Interviewer: The target is 2-C-methyl-D-erythritol 2,4-cyclodiphosphate synthase from Chlamydia trachomatis serovar D: MTEIPSSFVLPDPEWIYRVGIGQDSHRFLPDEDPKPCILGGIIFENTPGFEANSDGDVVFHAICNAFSSVTHKGILGGLADELLKTKGITDSVVYLQEAVASLKPTQRVSHLAITIEGKRPKLLPQLPSMRKRIAEVLHIPLDSINITATSGEGLTAMGQGYGVQCFCVLTIMEYCRY

The starting minibinder is: GKEKVMEDFLFILTAIAPTLEDAKAIFRKSAELVEEMLKNKGLSEEEIDAKIRKLVDEIAKEYGIAGQNKDMLLNAIKWFYENMKKAQ

The predicted pose of the binder on its target:
């Protein structure tokens, strides 16, 4: 078993690209609820947390769903429920780490494009910190992550302050041979 | 069969390792661990995971493998174990 296959010839490899998209949204809890507001792994002061069985990190959840759209493996709808039930895990960083672990050994993250819609919390001052946190968890450069934020001119429930919505577009590179 | 799995694993390692000779060295280290683990029917999933992660840390330090390439190495060795197990 430890011997190199004698027939091995280095093939002419290429990297191909696959695109995933993910979405998530959650309602805010009442203002007096002590649950912290966590988005992109950052705690936001003076904003209530979200109605969710987990910590409610809408941004991490959208990223997980983007992974699932490429891998065909359910993280939030399957593994997250199992982790809660069997181990009491509610921390969304664990879900995102499982999404990374679900990639084929020939796959890696190329780029993330993220947009967040909401009236609160004030996202702009914390976008650099969110990018840094996501880059740390995914082990990718800061330049591979972009985050935009909008209130959407108050045209939606999220823009009116009832919750937050996030979309993530994910590019995966896959190492292939002819 | 086992030969195909080994060829595919070495191919995956060429995406991760700095050189082909490094990929071959990593193949030998990985195969040694995987063979040991397959012979030991008493290992739990947690023990298998811990052994693989320990090897990944050692290889990453020795060959300067970091970031997503280290993640790929972990996934590759786990894939190799599972597929060699199926090929028994």
């Amino acid at each position: 078993m430890t011997e190199i296959p004698s027939s091995f010839v280095l093939p002419d490899p290429e990297w191909i690209y696959r695109v995933g998209i993910g979405q998530d949204s959650h309602r805010f809890l009442p203002d007096e609820d002590p649950k912290p507001c966590i988005l992109g792994g950052i705690i936001f002061e003076n904003t209530p947390g979200f109605e969710a069985n987990s910590d409610g990190d809408v941004v991490f959840h959208a990223i997980c769903n983007a992974f699932s759209s490429v891998t065909h493996k359910g993280i939030l709808g399957g593994l997250a429920d199992e982790l809660l039930k069997t181990k009491g895990i509610t921390d969304s960083v664990v879900y995102l780490q499982e999404a990374v672990a679900s990639l084929k050994p020939t796959q890696r993250v190329s780029h993330l494009a993220i947009t967040i819609e909401g009236k609160r919390p004030k996202l702009l001052p914390q976008l650099p910190s969110m990018r840094k946190r996501i880059a740390e968890v995914l082990h990718i450069p800061l330049d591979s992550i972009n985050i935009t934020a909008t209130s959407g001119e108050g045209l939606t429930a999220m823009g009116q302050g009832y919750g937050v919505q996030c979309f993530c577009v994910l590019t995966i590179m896959e190492y292939c041979r002819y | 069969g086992k030969e195909k799995v080994m060829e595919d694993f070495l191919f995956i390692l060429t995406a991760i390792a700095p050189t082909l000779e490094d990929a071959k060295a990593i193949f030998r280290k990985s195969a040694e661990l995987v063979e040991e683990m397959l012979k030991n029917k008493g290992l739990s999933e947690e023990e298998i995971d811990a052994k693989i992660r320990k090897l990944v840390d050692e290889i990453a330090k020795e060959y300067g493998i970091a970031g997503q390439n280290k993640d790929m190495l972990l996934n590759a060795i786990k894939w190799f174990y599972e597929n060699m197990k199926k090929a028994q």

Designer: All structures and outcomes here come from computed predictions, not from measurements of affinity.

Interviewer: What does the first trial, K4E/G67L/N69D, do?

Designer: It leaves predicted affinity about the same, so the start remains the running best. Binder E4 removes a like-charge approach to target R177, loop residue L67 packs against target H139, and D69 turns a hydrogen bond with target R108 into a salt bridge. Binder Q68 loses its hydrogen bond to the target's V109 backbone, which may offset those gains.

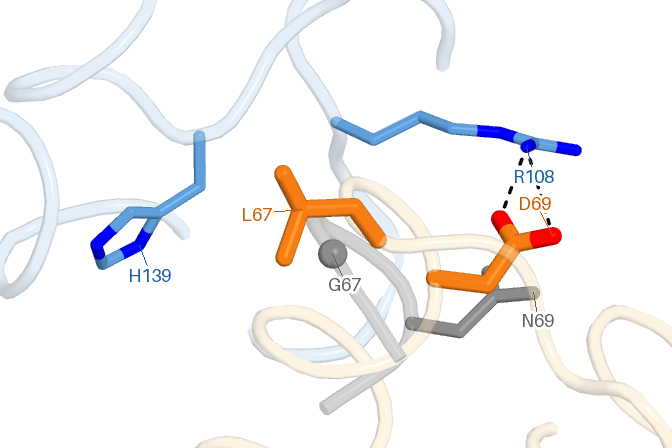
N69D and G67L near target R108 and H139, with old side chains gray, new ones orange and target residues blue. These views use one predicted model apiece and draw its polar contacts as dashes; the text follows the consensus of the predictions, so the two can differ.

Interviewer: And F27Y/E32S, in helix 2?

Designer: The calculation has no real preference, and neither substitution is kept. Y27 preserves the ring's contact with target I4 and P5, reaches T2 and hydrogen-bonds to the M1 backbone. Position 32 only grazes target T2 either way.

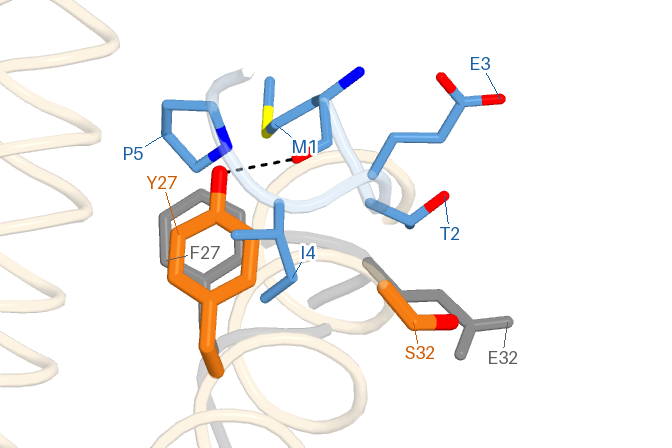
F27Y and E32S beside target residues M1 through P5.

Interviewer: How does L20Y/D71L fare?

Designer: It is expected to reduce affinity and is dropped. Y20 sits more fully against target F8, but L71, in helix 4, touches target H139 without the aspartate's hydrogen bond. That loss may matter, although binder E7 also loses its bond to target S7, and neither substitution is tested alone.

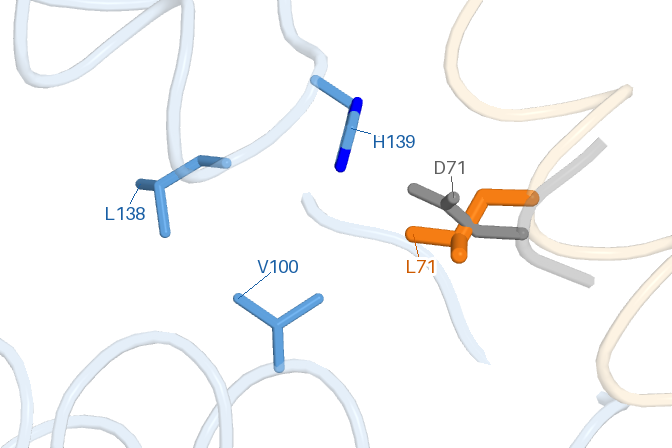
D71L with target V100, L138 and H139.

Interviewer: What about K61E?

Designer: Predicted affinity is essentially unchanged, so K61 stays. Neither side chain at this helix 3 position holds a lasting contact with the target, which probably explains why reversing the charge matters little.

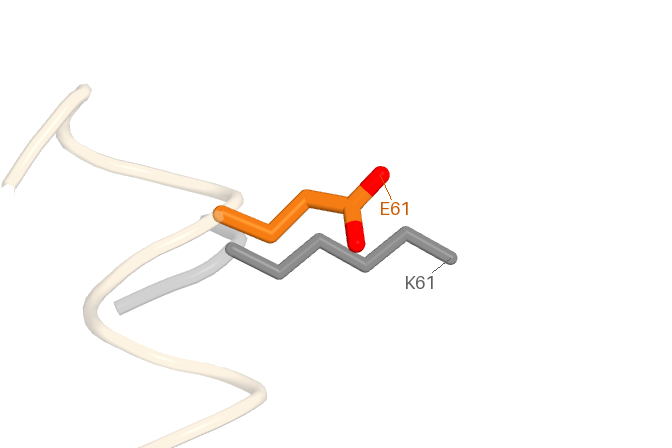
K61E, with no target residue near enough to draw.

Interviewer: What happens with F11E/M72K?

Designer: The pair is strongly disfavored by the calculation and is discarded. Binder F11, in helix 1, lies against target P11, P13, Y175, C176 and R177, while M72, in helix 4, rests on target T106 and R108. The variant cannot be placed reliably, so its contacts are unknown. Putting a charge into the largely nonpolar site around F11 is a plausible cause, but K72 may contribute.

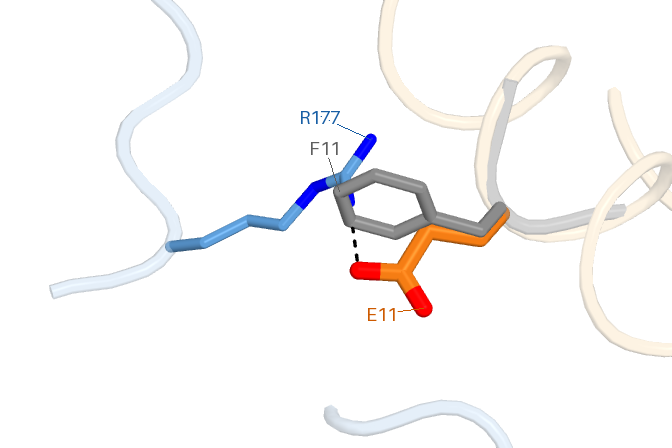
F11E near target R177, with the earlier binder superimposed on the new pose.

Interviewer: And N69S/M72Q/N75R, all in helix 4?

Designer: This set is expected to enhance affinity and becomes the running best. S69 keeps the hydrogen bond to target R108. Where methionine only packed, Q72 bonds to target R108 and the P105 backbone. N75 simply touched target P105, whereas R75 also lies along A101 and L103 and bonds to the backbone of V100, L103 and Q107. Long hydrogen-bond donors seem to suit these exposed carbonyls, though the credit belongs to the set.

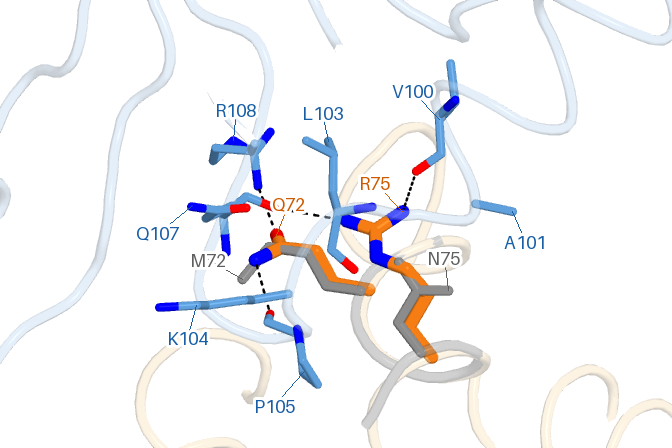
N75R and M72Q with target V100, L103, P105, Q107 and R108.

Interviewer: From there, what does M6K/A31V do?

Designer: It is slightly favored by the calculation, and both substitutions carry forward. K6 gives up methionine's contact with target M1 and only brushes P5. V31 meets target T2 as alanine did, while binder E3 and R28 gain contacts with target P5 and T2, respectively. The target's N-terminal stretch may fit a little better.

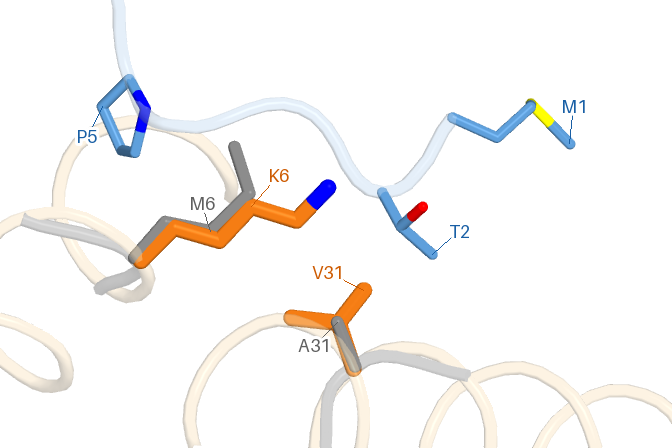
A31V and M6K beside target M1, T2 and P5.

Interviewer: What comes of E7Q/V31T?

Designer: The calculation disfavors it, so the running best stands. Q7 retains the contact with target P5 and the hydrogen bond to S7, and T31 still meets target T2. Binder E3 slips off target P5, but such similar contacts do not clearly explain the result.

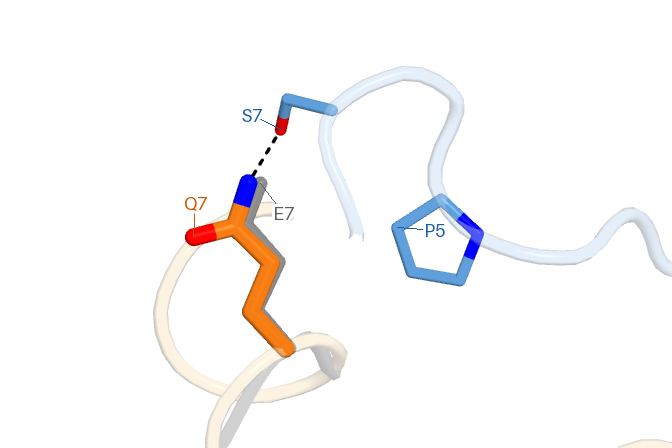
E7Q with target P5 and S7.

Interviewer: How about K6M/I65L/R75N?

Designer: That combination is expected to reduce affinity and is not kept. M6 regains target M1, and loop position 65 has no stable contact before or after. N75 still bonds to the target's L103 backbone but loses arginine's bonds to K104 and Q107. Its shorter reach is a likely cause, though not an isolated one.

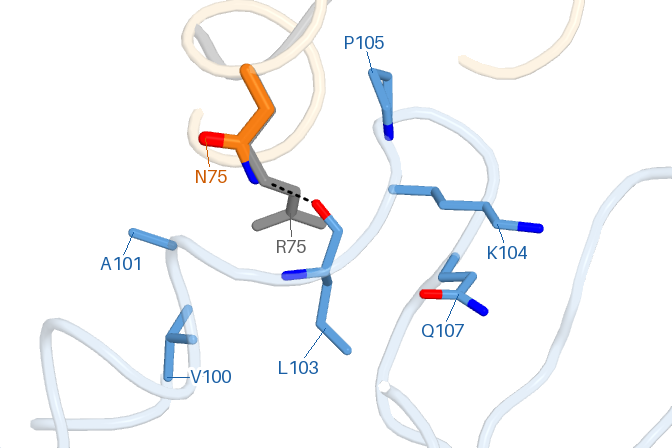
R75N with target V100, A101, L103, K104, P105 and Q107.

Interviewer: What does V31A/S69D/Q72R give?

Designer: Little change in affinity is expected, and the running best stays. A31 still touches target T2, and D69 replaces serine's hydrogen bond to target R108 with a salt bridge. R72 keeps the bond to the target's P105 backbone and adds Q107, but brings positive charge beside R108, where glutamine made a hydrogen bond. Gains and costs may cancel.

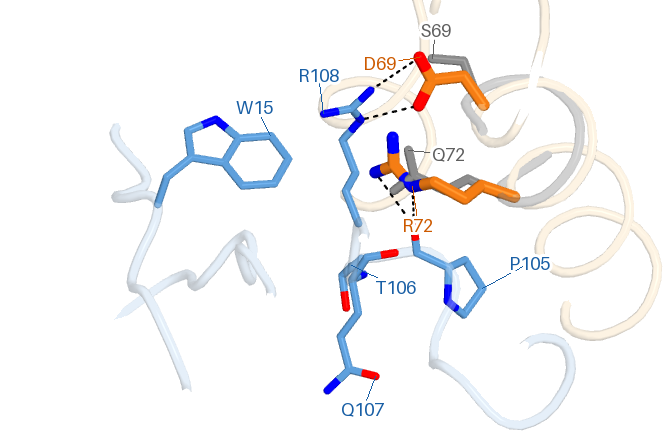
Q72R and S69D with target W15 and P105 through R108.

Interviewer: And G67Q alone?

Designer: It is expected to reduce affinity greatly, so glycine stays. Glycine only skims target H139, whereas Q67 packs against it and hydrogen-bonds to it. However, neighboring binder Q68 loses its backbone bond to H139 and its packing against target V109 and I140. Displacing Q68 may cost more than the new bond earns. Leucine was tolerated at 67 alongside other substitutions, so glycine is not necessarily required.

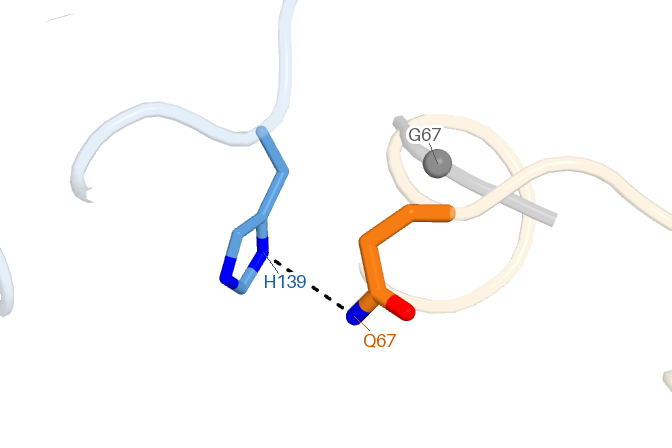
G67Q beside target H139.

Interviewer: What is the effect of S69K?

Designer: It is favored by the calculation and joins the running best. Serine's hydrogen bond to target R108 gives way to lysine packing against that residue, despite their like charges. Meanwhile, the binder's A15 backbone gains a bond to R108, and binder I12 meets target T106. The benefit may lie in this rearrangement, which charge alone would not suggest.

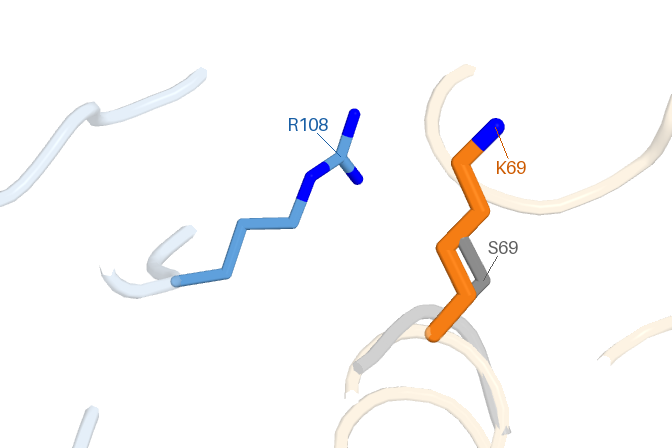
S69K beside target R108.

Interviewer: How does K24E/R75N compare?

Designer: The calculation strongly disfavors it, and it is set aside. Position 24, in helix 2, touches target I4 with either charge. N75 keeps the bond to the target's L103 backbone but loses those to V100, K104 and Q107. This again suggests that arginine's reach matters, although K24E may share responsibility.

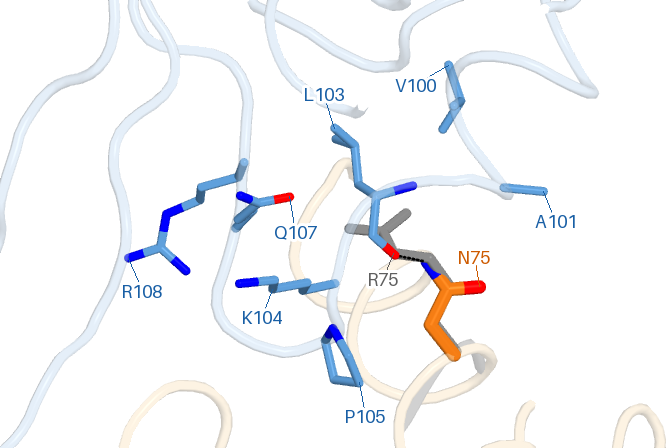
R75N with target V100, L103, K104, P105 and Q107.

Interviewer: What about R28K/K69D/Q72M?

Designer: Together they are expected to reduce affinity, so none is adopted. K28 keeps contact with target T2 and I4, and D69 forms a salt bridge with target R108. M72 rests on target T106 and R108 but cannot make glutamine's hydrogen bonds. The binder's I12 and A15 contacts that arrived with K69 also vanish, and the salt bridge apparently does not compensate.

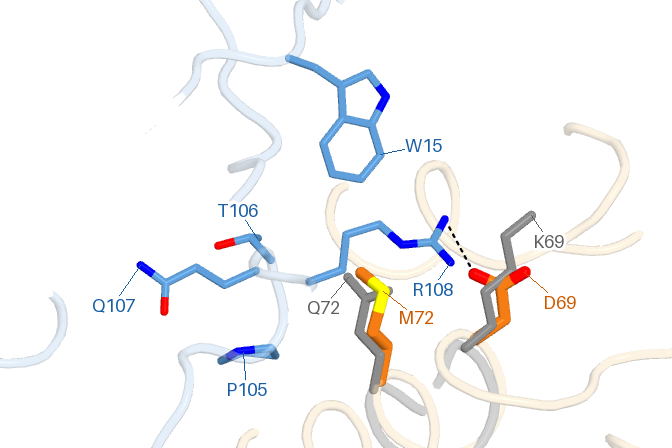
Q72M and K69D with target W15 and P105 through R108.

Interviewer: And R28K/V31A/Q72M?

Designer: This is disfavored by the calculation too, leaving the running best in place. K28 holds target I4 but loses T2, while A31 touches target M1 as well as T2. M72 again forfeits the bonds to target P105 and R108, and the same I12 and A15 contacts disappear even with K69 present. That points toward Q72M, but both trials also contain R28K.

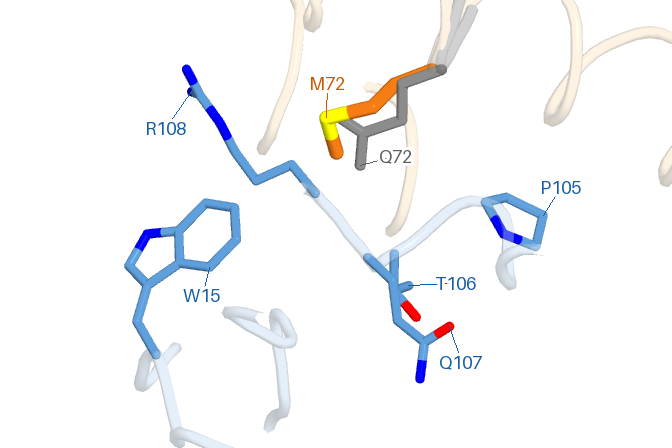
Q72M with target W15 and P105 through R108.

Interviewer: Which design is best overall?

Designer: The one carrying M6K/A31V/N69K/M72Q/N75R, which is expected to enhance affinity greatly over the start: GKEKVKEDFLFILTAIAPTLEDAKAIFRKSVELVEEMLKNKGLSEEEIDAKIRKLVDEIAKEYGIAGQKKDQLLRAIKWFYENMKKAQ

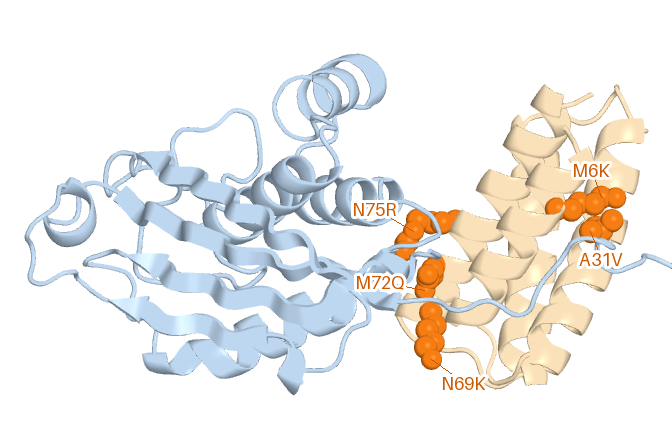
The final complex, with the target pale blue, the binder pale orange and side chains that differ from the start as orange spheres.

Interviewer: What does this target want from a binder?

Designer: The predictions favor nonpolar packing from helix 1 combined with hydrogen bonding from helix 4. Aromatic F11 sits among target P11, P13 and Y175, flanked by binder L10, I12 and A15, while helix 2 covers the target's N-terminus. In helix 4, the preferred design has a long donor, arginine, at 75 for the target backbone between V100 and Q107, glutamine at 72 for target P105 and R108, lysine at 69 against R108, and an acceptor, aspartate, at 71 for target H139. Binder Q68 appears best left seated against target V109, H139 and I140.

The predictions argue against glutamine at 67, and against combinations that put a charge at 11, shorten 75, or make 71 or 72 nonpolar. No variant with a salt bridge from 69 to target R108 comes out ahead, so an attractive new contact needs weighing against what changes around it.